The target was UPF0102 protein C0622_09675 from Desulfuromonadaceae: MEPAITVKRSPVSVRPPCIVKPLLVCGNIWSVAVTDERLALGAWGEEQAVHYLEKLGMKILERNYRTPVGEIDIVARQRKLLVFVEVKTRRSNAFGTPQEAVGPRKQQQIIRTAQWYLQNLGETRLQPRFDVVAVLGRGNGAAEITHLVDAFSL

The starting binder was a nanobody, numbered sequentially along its chain: QVQLQESGGGLVQAGGSLRLSCTTSGFTVSYWGMSWFRQAPGEEREFVGEILALGDRTRYADSVKGRFTISRDNAKNTFYLQMNSLKTEDTAVYYCARLNIHRPGDYNPEYYGPWGQGTQVTVSS

A model of the two together, with the target as the first chain:
Amino acid sequence: MEPAITVKRSPVSVRPPCIVKPLLVCGNIWSVAVTDERLALGAWGEEQAVHYLEKLGMKILERNYRTPVGEIDIVARQRKLLVFVEVKTRRSNAFGTPQEAVGPRKQQQIIRTAQWYLQNLGETRLQPRFDVVAVLGRGNGAAEITHLVDAFSL
Amino acid sequence: QVQLQESGGGLVQAGGSLRLSCTTSGFTVSYWGMSWFRQAPGEEREFVGEILALGDRTRYADSVKGRFTISRDNAKNTFYLQMNSLKTEDTAVYYCARLNIHRPGDYNPEYYGPWGQGTQVTVSS
């Protein structure tokens, strides 16, 4: 029986790390390299967000919490406050792209997933809050954090 | 609705002390970061200091570090700025604000709100 947290991130794949050996060891799969790079960027960004939230004094309860109705990137707690965090990671700010709020469809997905989480906790009197943590990579490992506190609500 | 009201400003001699208060309503102050800004005539609002939602994490502008202290009283929903060793260059209208967007090291006034009405502090030599 697999753990409840099973990542199903295998889209249709022409994956270069296989027997097509120049492609396997693989210099030339631009779309795969871009895909792998974005996955690594996302994982790096989530780690930066976790570190940031811990420095604020929050306790991390869950990462990549999945349910049939959606996924939440980070669930954190501060006393009676239960914070559901969406992490957005980007590499460049060259065009001054604004930090976007989470769109209504994604907000509803996050809210439904949070309700699932709360139902499975049993009877507690926790106050939910929904935050966004945007992580901008500066290259060479540096990160800029933008934390939108209470970015949307039930 | 969220409301903030500063008080405690006034005239004080250089070297003196003053304590400002920011009374809040419409939110639980212990769950939010809060800040003080100041604005001298003809200048833009300048960051003074902040206290983050958890713990005793405070930060201050270099010009006030060691002289000013931020604290809060969660039971009174009140946020304080203790100002010691005041200098004439501390003369300004002082504002409190709630932190909505936190970017460590970046104190753009657009990240804060709502704002209080401000309270005048005048330091005479």

All structures and binding effects described here were predicted by computation, not measured.

## Variant 1: L54→Q + H102→L

We began with L54→Q + H102→L, in the binder's CDR2 and CDR3 loops, and predicted affinity decreased. One substitution added polarity and the other removed it. Neither this variant nor the starting design could be placed reliably on the target, so contacts offered no explanation. The starting design remained the baseline, our best design so far.

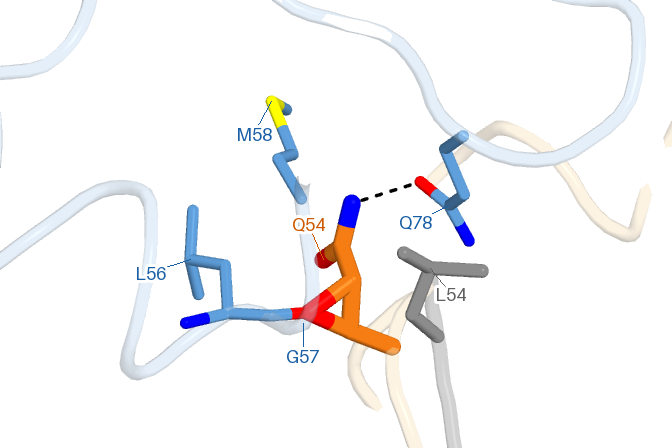
L54→Q near target L56, G57, M58 and Q78, with the old side chain in gray, the new one in orange and target residues in blue. Only one of the repeated predictions is pictured each time, with dashes for its possible hydrogen bonds; the text follows the consensus of the predictions, so the two can differ.

## Variant 2: N100→I

Next came N100→I in CDR3, for which predicted affinity was lower than the baseline's. A polar amide had become a branched hydrocarbon, but with no dependable binding geometry for either design, the cause was unclear. The baseline kept its asparagine.

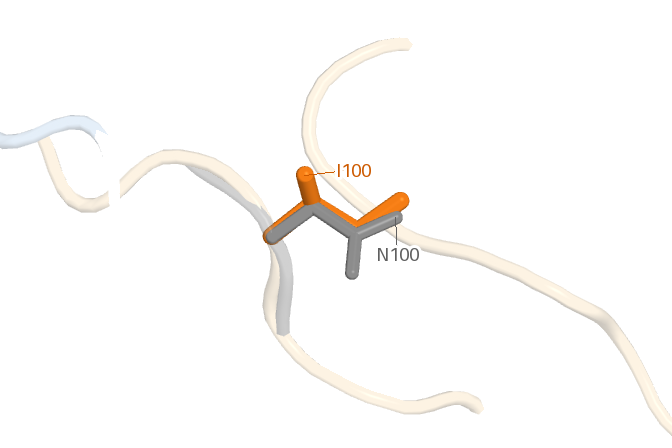
N100→I, with the old binder laid onto the new pose and no target residue close enough to draw.

## Variant 3: L54→V

With L54→V alone, in CDR2, predicted affinity increased greatly. The nanobody now settled into a defined position, with its valine resting against target L56, G57 and Q78. Valine is hydrophobic like leucine but one carbon shorter, so a plausible reading was that this spot had room for only a compact side chain. This variant became the baseline.

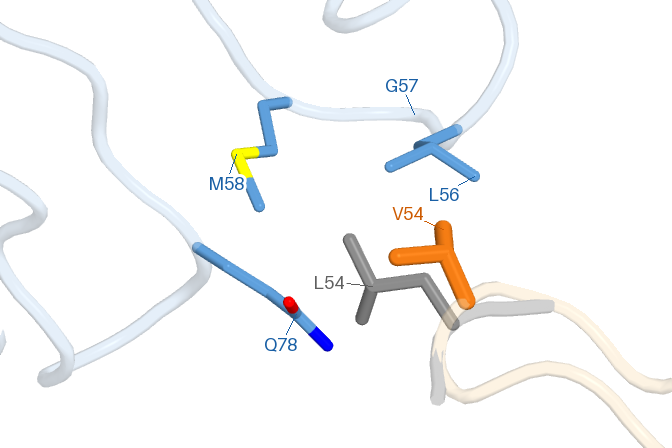
L54→V beside target L56, G57, M58 and Q78.

## Variant 4: R57→W

Further along CDR2, R57→W made predicted affinity much lower. The arginine had donated a hydrogen bond to the backbone of target K55, and with tryptophan there was no longer a convincing model of the complex. A rigid, bulky ring probably could not reach that backbone as the long, flexible arginine had. The substitution was dropped.

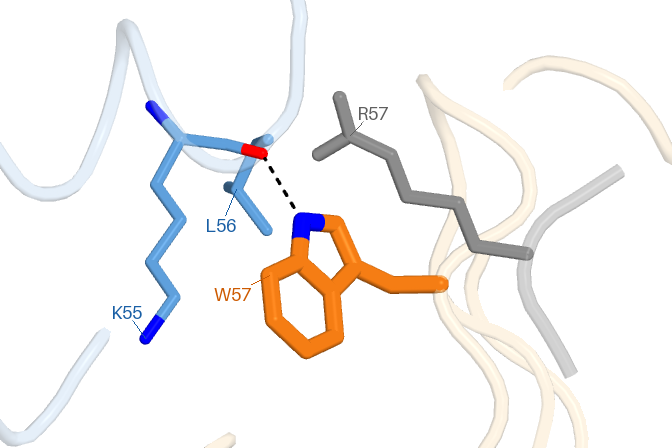
R57→W next to target K55 and L56.

## Variant 5: N100→Y

Back in CDR3, N100→Y brought a large decrease in predicted affinity. The baseline's asparagine had shared a backbone-to-backbone hydrogen bond with target V149, whereas the variant's placement was uncertain. Tyrosine has the same backbone atoms, so the effect was presumably indirect, perhaps a large ring disturbing the shape of the loop. The baseline stood.

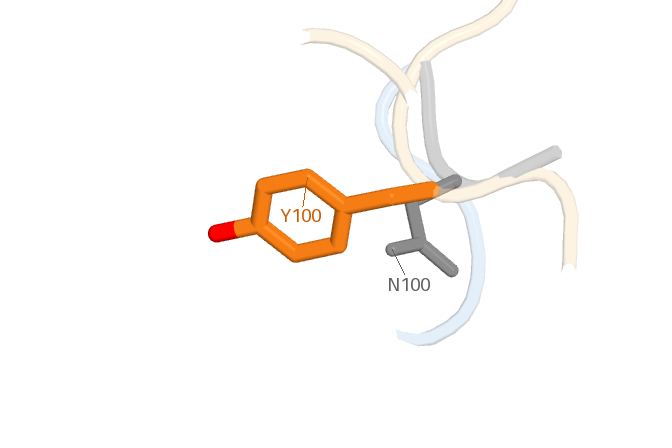
N100→Y, with no target residue near enough to be shown.

## Variant 6: A53→L + R103→N

The pair A53→L + R103→N changed CDR2 and CDR3 together, and predicted affinity was far lower. Binder A53 had only grazed target Q78. Binder R103, however, had formed a salt bridge with target E144 while hydrogen-bonding to and lying against target T146.

The variant had no reliable binding mode and was set aside. Losing the charge pair was a likely cause, although crowding by the larger leucine could also have contributed.

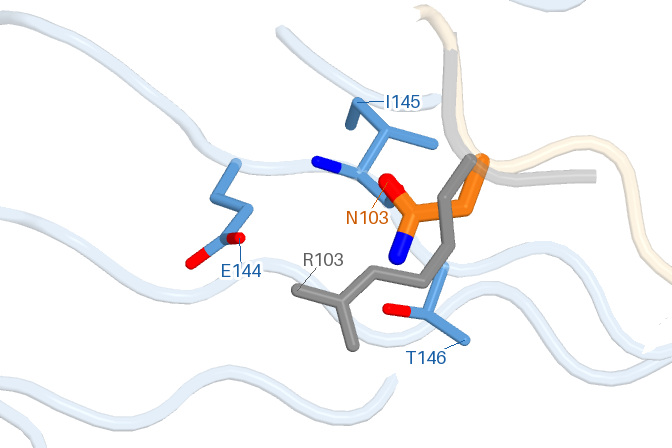
R103→N near target E144, I145 and T146, with the variant laid onto the earlier design's pose.

## Variant 7: Y31→W

In CDR1, Y31→W decreased predicted affinity sharply. The tyrosine had leaned on target L81, with hydrogen bonds from its side chain to the backbone of target K80 and from its own backbone to target R129. Tryptophan left the complex poorly defined. It is aromatic too, but its wider double ring may have been too large here. The baseline did not change.

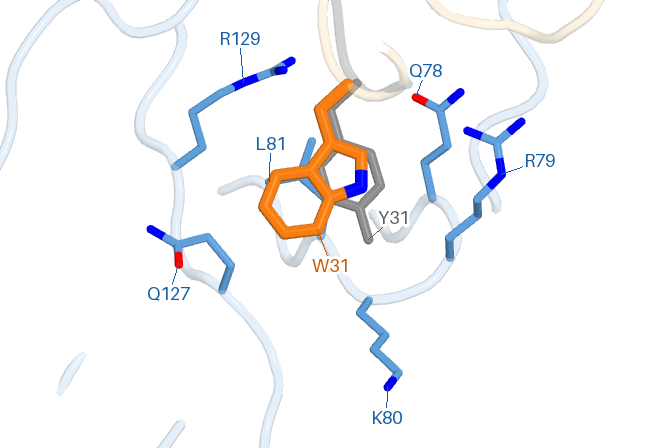
Y31→W among target Q78, K80, L81 and R129.

## Variant 8: Y31→N + H102→T

Predicted affinity for Y31→N + H102→T, in CDR1 and CDR3, was much lower. Both substitutions removed a ring from the interface. Binder Y31 had rested on target L81, while binder H102 had both pressed against and hydrogen-bonded to target Y52, pairing its backbone with that of target H147. Without a trustworthy placement for the variant, this comparison could not divide the blame. The pair was not kept.

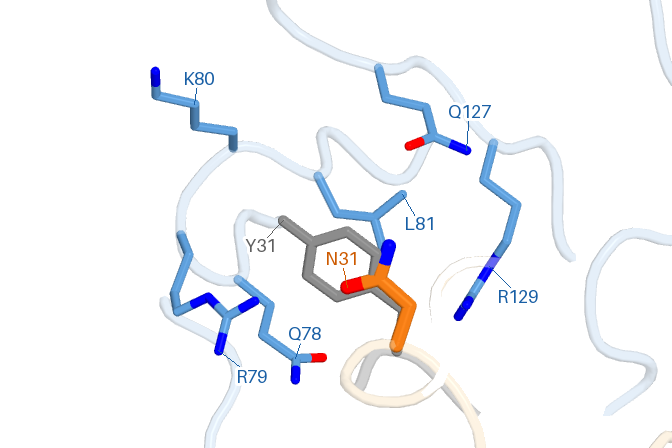
Y31→N near target Q78, K80, L81 and R129, with the variant superimposed on the earlier design's pose.

## Variant 9: I101→V

Trimming a carbon in CDR3 with I101→V left predicted affinity about the same. The isoleucine had only brushed target T146, H147 and L148, and the valine settled against L148. The extra carbon apparently contributed little, and the baseline retained I101.

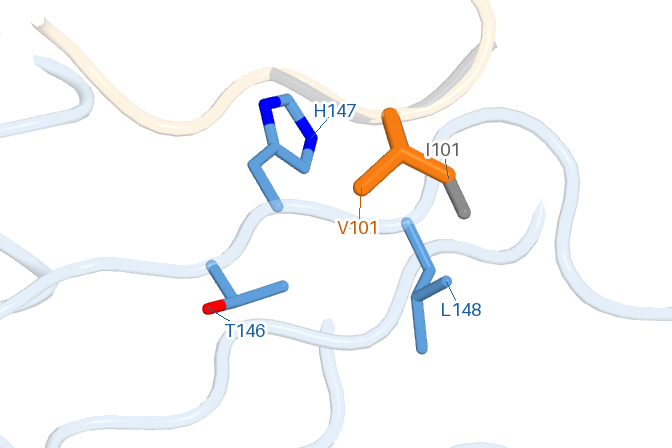
I101→V alongside target T146, H147 and L148.

## Variant 10: R57→F

We returned to CDR2 with R57→F, and predicted affinity decreased steeply. Phenylalanine's side chain cannot donate the hydrogen bond that arginine had made to the backbone of target K55, and no clear binding mode emerged. Two aromatic replacements had now behaved alike, suggesting that this position depended on arginine's reach and polar tip. R57 stayed.

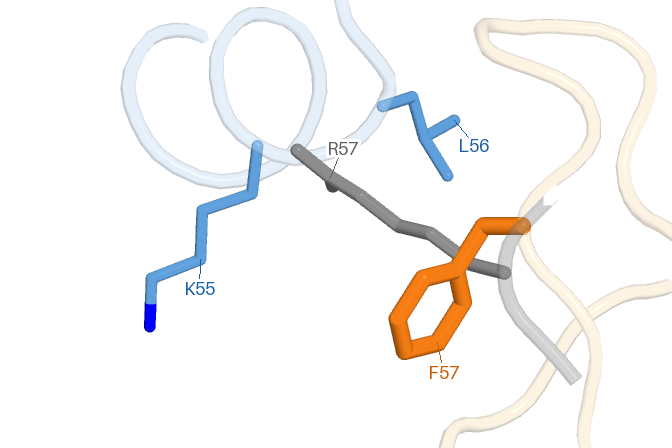
R57→F beside target K55 and L56.

## Variant 11: N100→R + G113→D

Two CDR3 substitutions, N100→R + G113→D, gave much higher predicted affinity. The arginine preserved the main-chain pairing with target V149 and added side-chain hydrogen bonds to the backbones of target V149 and D150. Arginine suits that job because its tip offers several donors to carbonyl oxygens. Elsewhere, binder R103 lost its hydrogen bond to target T146.

Binder position 113 made no consistent contact with the target before or after. That made arginine the more obvious explanation, but the aspartate might have influenced the loop's shape, and neither was tested alone. Both entered the new baseline.

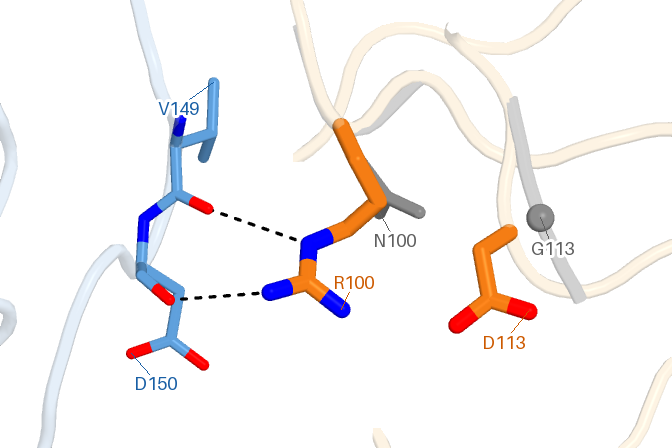
N100→R + G113→D, shown with target V149 and D150.

## Variant 12: W32→I + L99→D

Combining W32→I + L99→D, in CDR1 and CDR3, left predicted affinity far lower. The tryptophan had covered target V149 and D150, whereas isoleucine touched target L56, H147 and V149. Binder position 99 only skimmed target V149 in either form.

The changes spread further: binder S30 and Y31 lost contacts with target Q78, and binder L52 replaced V54 against target L56. Losing the broad ring or putting a charge in a formerly hydrophobic position could each have unsettled the interface. Neither substitution was carried forward.

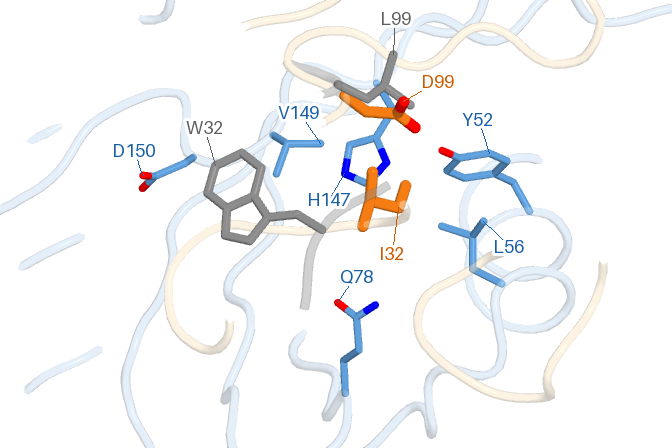
W32→I + L99→D with target L56, H147, V149 and D150.

## Variant 13: Y31→N

This time the CDR1 substitution Y31→N came alone, and predicted affinity increased. In the current baseline, the tyrosine had lain against target Q78 and L81, with its backbone hydrogen-bonded to target R129. Asparagine kept the L81 and R129 contacts, and its backbone gained a hydrogen bond to Q78.

There were apparent costs. Binder S30 lost its own backbone bond to target Q78, binder V54 left target L56, and the binder's framework R72 came near the similarly positive target R79. Still, the smaller residue may have let CDR1 sit more comfortably, and this variant became the baseline. It also cast suspicion on H102→T in variant 8, although the background had since changed.

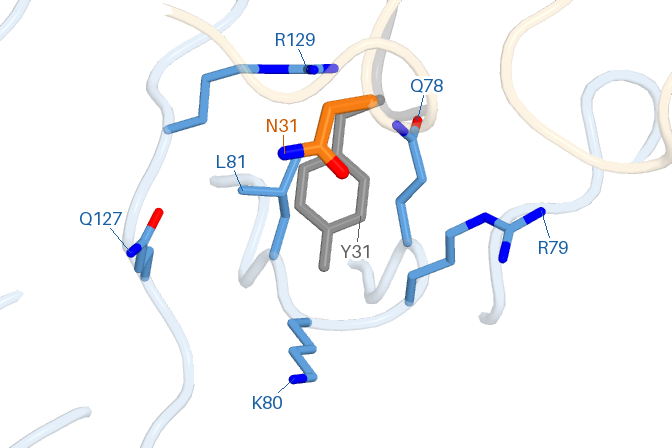
Y31→N among target Q78, R79, L81 and R129.

## Variant 14: V54→I

Adding a carbon in CDR2 through V54→I decreased predicted affinity. Both side chains sat against target G57 and Q78, so the contacts did not explain the difference. Valine had now outperformed both leucine and isoleucine, however, which was consistent with limited space. The baseline kept V54.

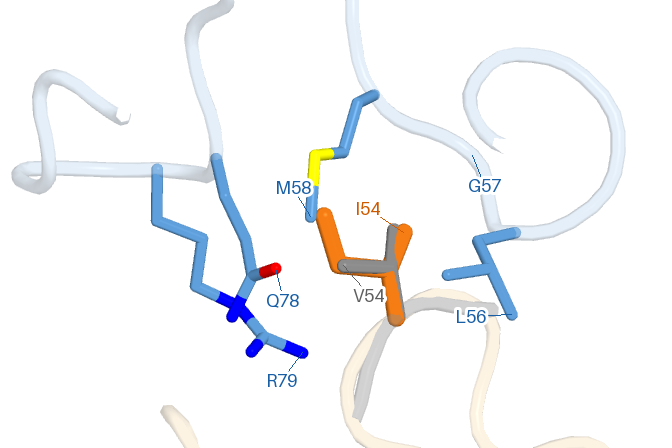
V54→I near target L56, G57 and Q78.

## Variant 15: H102→Y

With H102→Y in CDR3, predicted affinity was much lower. Tyrosine still lay against target Y52 and kept the backbone pairing with target H147, but histidine's hydrogen bond to Y52 was gone. Binder P104 also lost touch with Y52, while binder V54 regained target L56. A ring alone seemed insufficient, and histidine's smaller size and hydrogen-bonding nitrogens probably both mattered. H102 was retained.

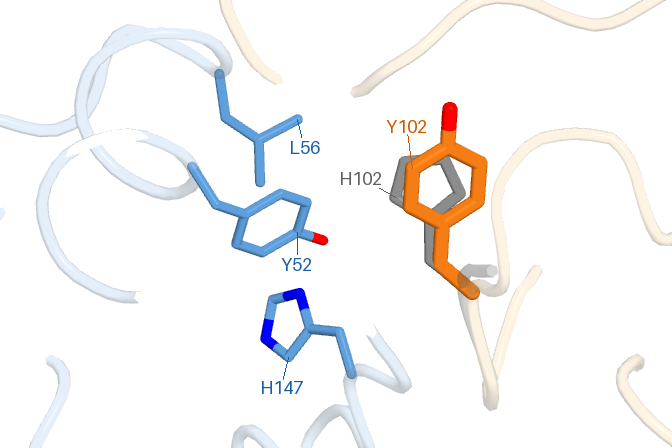
H102→Y with target Y52, L56 and H147.

## Variant 16: S30→K + H102→F

A large decrease in predicted affinity followed S30→K + H102→F, in CDR1 and CDR3. The serine had made only glancing contact with target Q78 and R79, and the variant could not be positioned with confidence. Phenylalanine cannot reproduce histidine's hydrogen bond to target Y52, which fitted the earlier results at binder position 102. A lysine near target R79 might also have added repulsion, so the cause remained ambiguous. The baseline was unchanged.

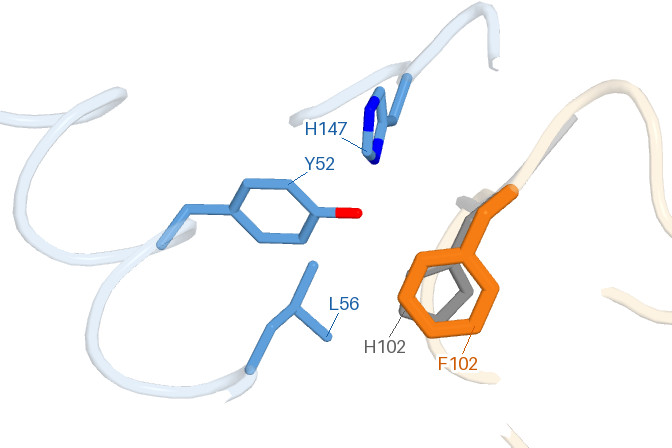
H102→F beside target Y52, L56 and H147.

## Variant 17: P104→N

After P104→N in CDR3, predicted affinity was far lower. The proline had nestled against target Y52, whereas asparagine made only faint contact with target I145. Binder V54 again picked up target L56, evidently without compensating. Proline offers both a nonpolar surface and a restrained backbone, and losing either could have hurt. P104 stayed in place.

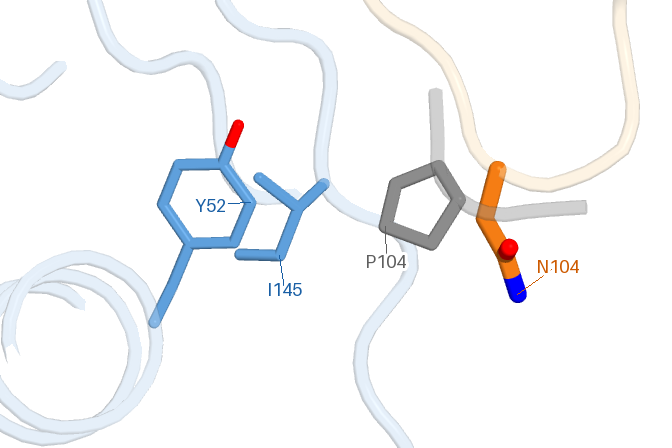
P104→N near target Y52 and I145.

## Variant 18: R103→I

The neighboring CDR3 substitution R103→I decreased predicted affinity greatly. In this baseline, the arginine formed its salt bridge with target E144, lay against target T146 and once more hydrogen-bonded to it. Isoleucine could supply neither polar interaction, and the variant had no dependable position on the target. This single substitution supported the inference from variant 6 that R103 was an anchor, and the arginine was kept.

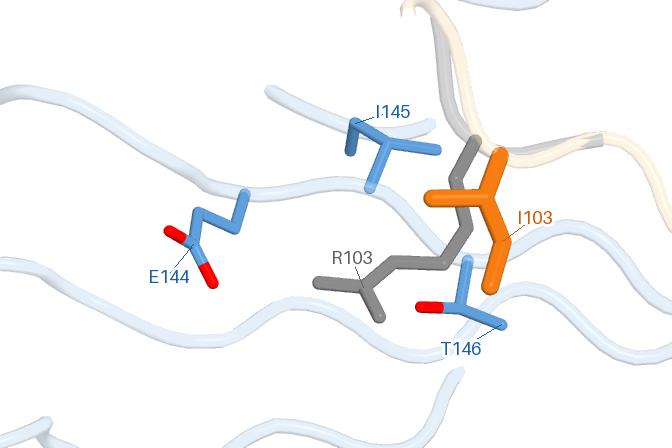
R103→I near target E144, I145 and T146, with the variant overlaid on the earlier design's pose.

## What this target wanted from a binder

The best design overall was variant 13, carrying Y31→N + L54→V + N100→R + G113→D. Its predicted affinity was far higher than the starting design's, and its interface was modelled with confidence.

Its sequence was: QVQLQESGGGLVQAGGSLRLSCTTSGFTVSNWGMSWFRQAPGEEREFVGEILAVGDRTRYADSVKGRFTISRDNAKNTFYLQMNSLKTEDTAVYYCARLRIHRPGDYNPEYYDPWGQGTQVTVSS

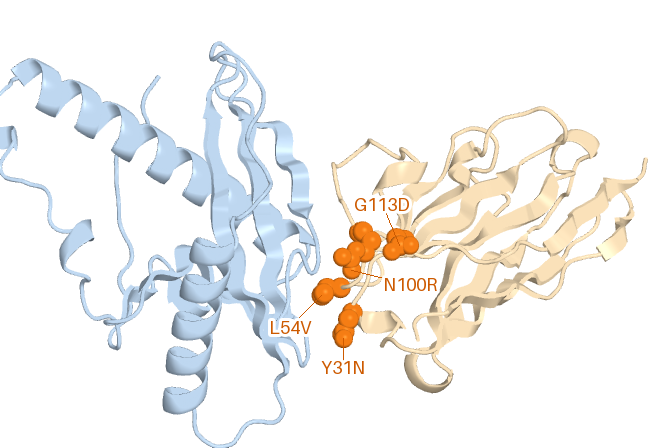
The whole final complex, with the target in pale blue, the binder in pale orange and the side chains that differ from the start as orange spheres.

So what did the predictions favor? In CDR3, they favored a backbone paired with target H147 and V149, supported by specific side chains: histidine at 102 to hydrogen-bond to target Y52, proline at 104 to rest against that same ring, and arginine at 103 to engage target E144 and T146. Arginine at 100, reaching the backbone of target D150, was favored in combination with aspartate at 113. Position 101 accepted either isoleucine or valine.

In the binder's other loops, the predictions preferred compact residues near target Q78, namely asparagine at 31 and valine at 54, along with arginine at 57 to reach the backbone of target K55. Tryptophan at 32 covered target V149 and D150 and appeared worth keeping, although it was only replaced as part of a pair.

The choices to avoid, by these predictions, were larger side chains at binder positions 31 and 54, aromatic rings at 57, isoleucine or tyrosine at 100, and substitutions that gave up the histidine, arginine and proline contacts at 102 to 104.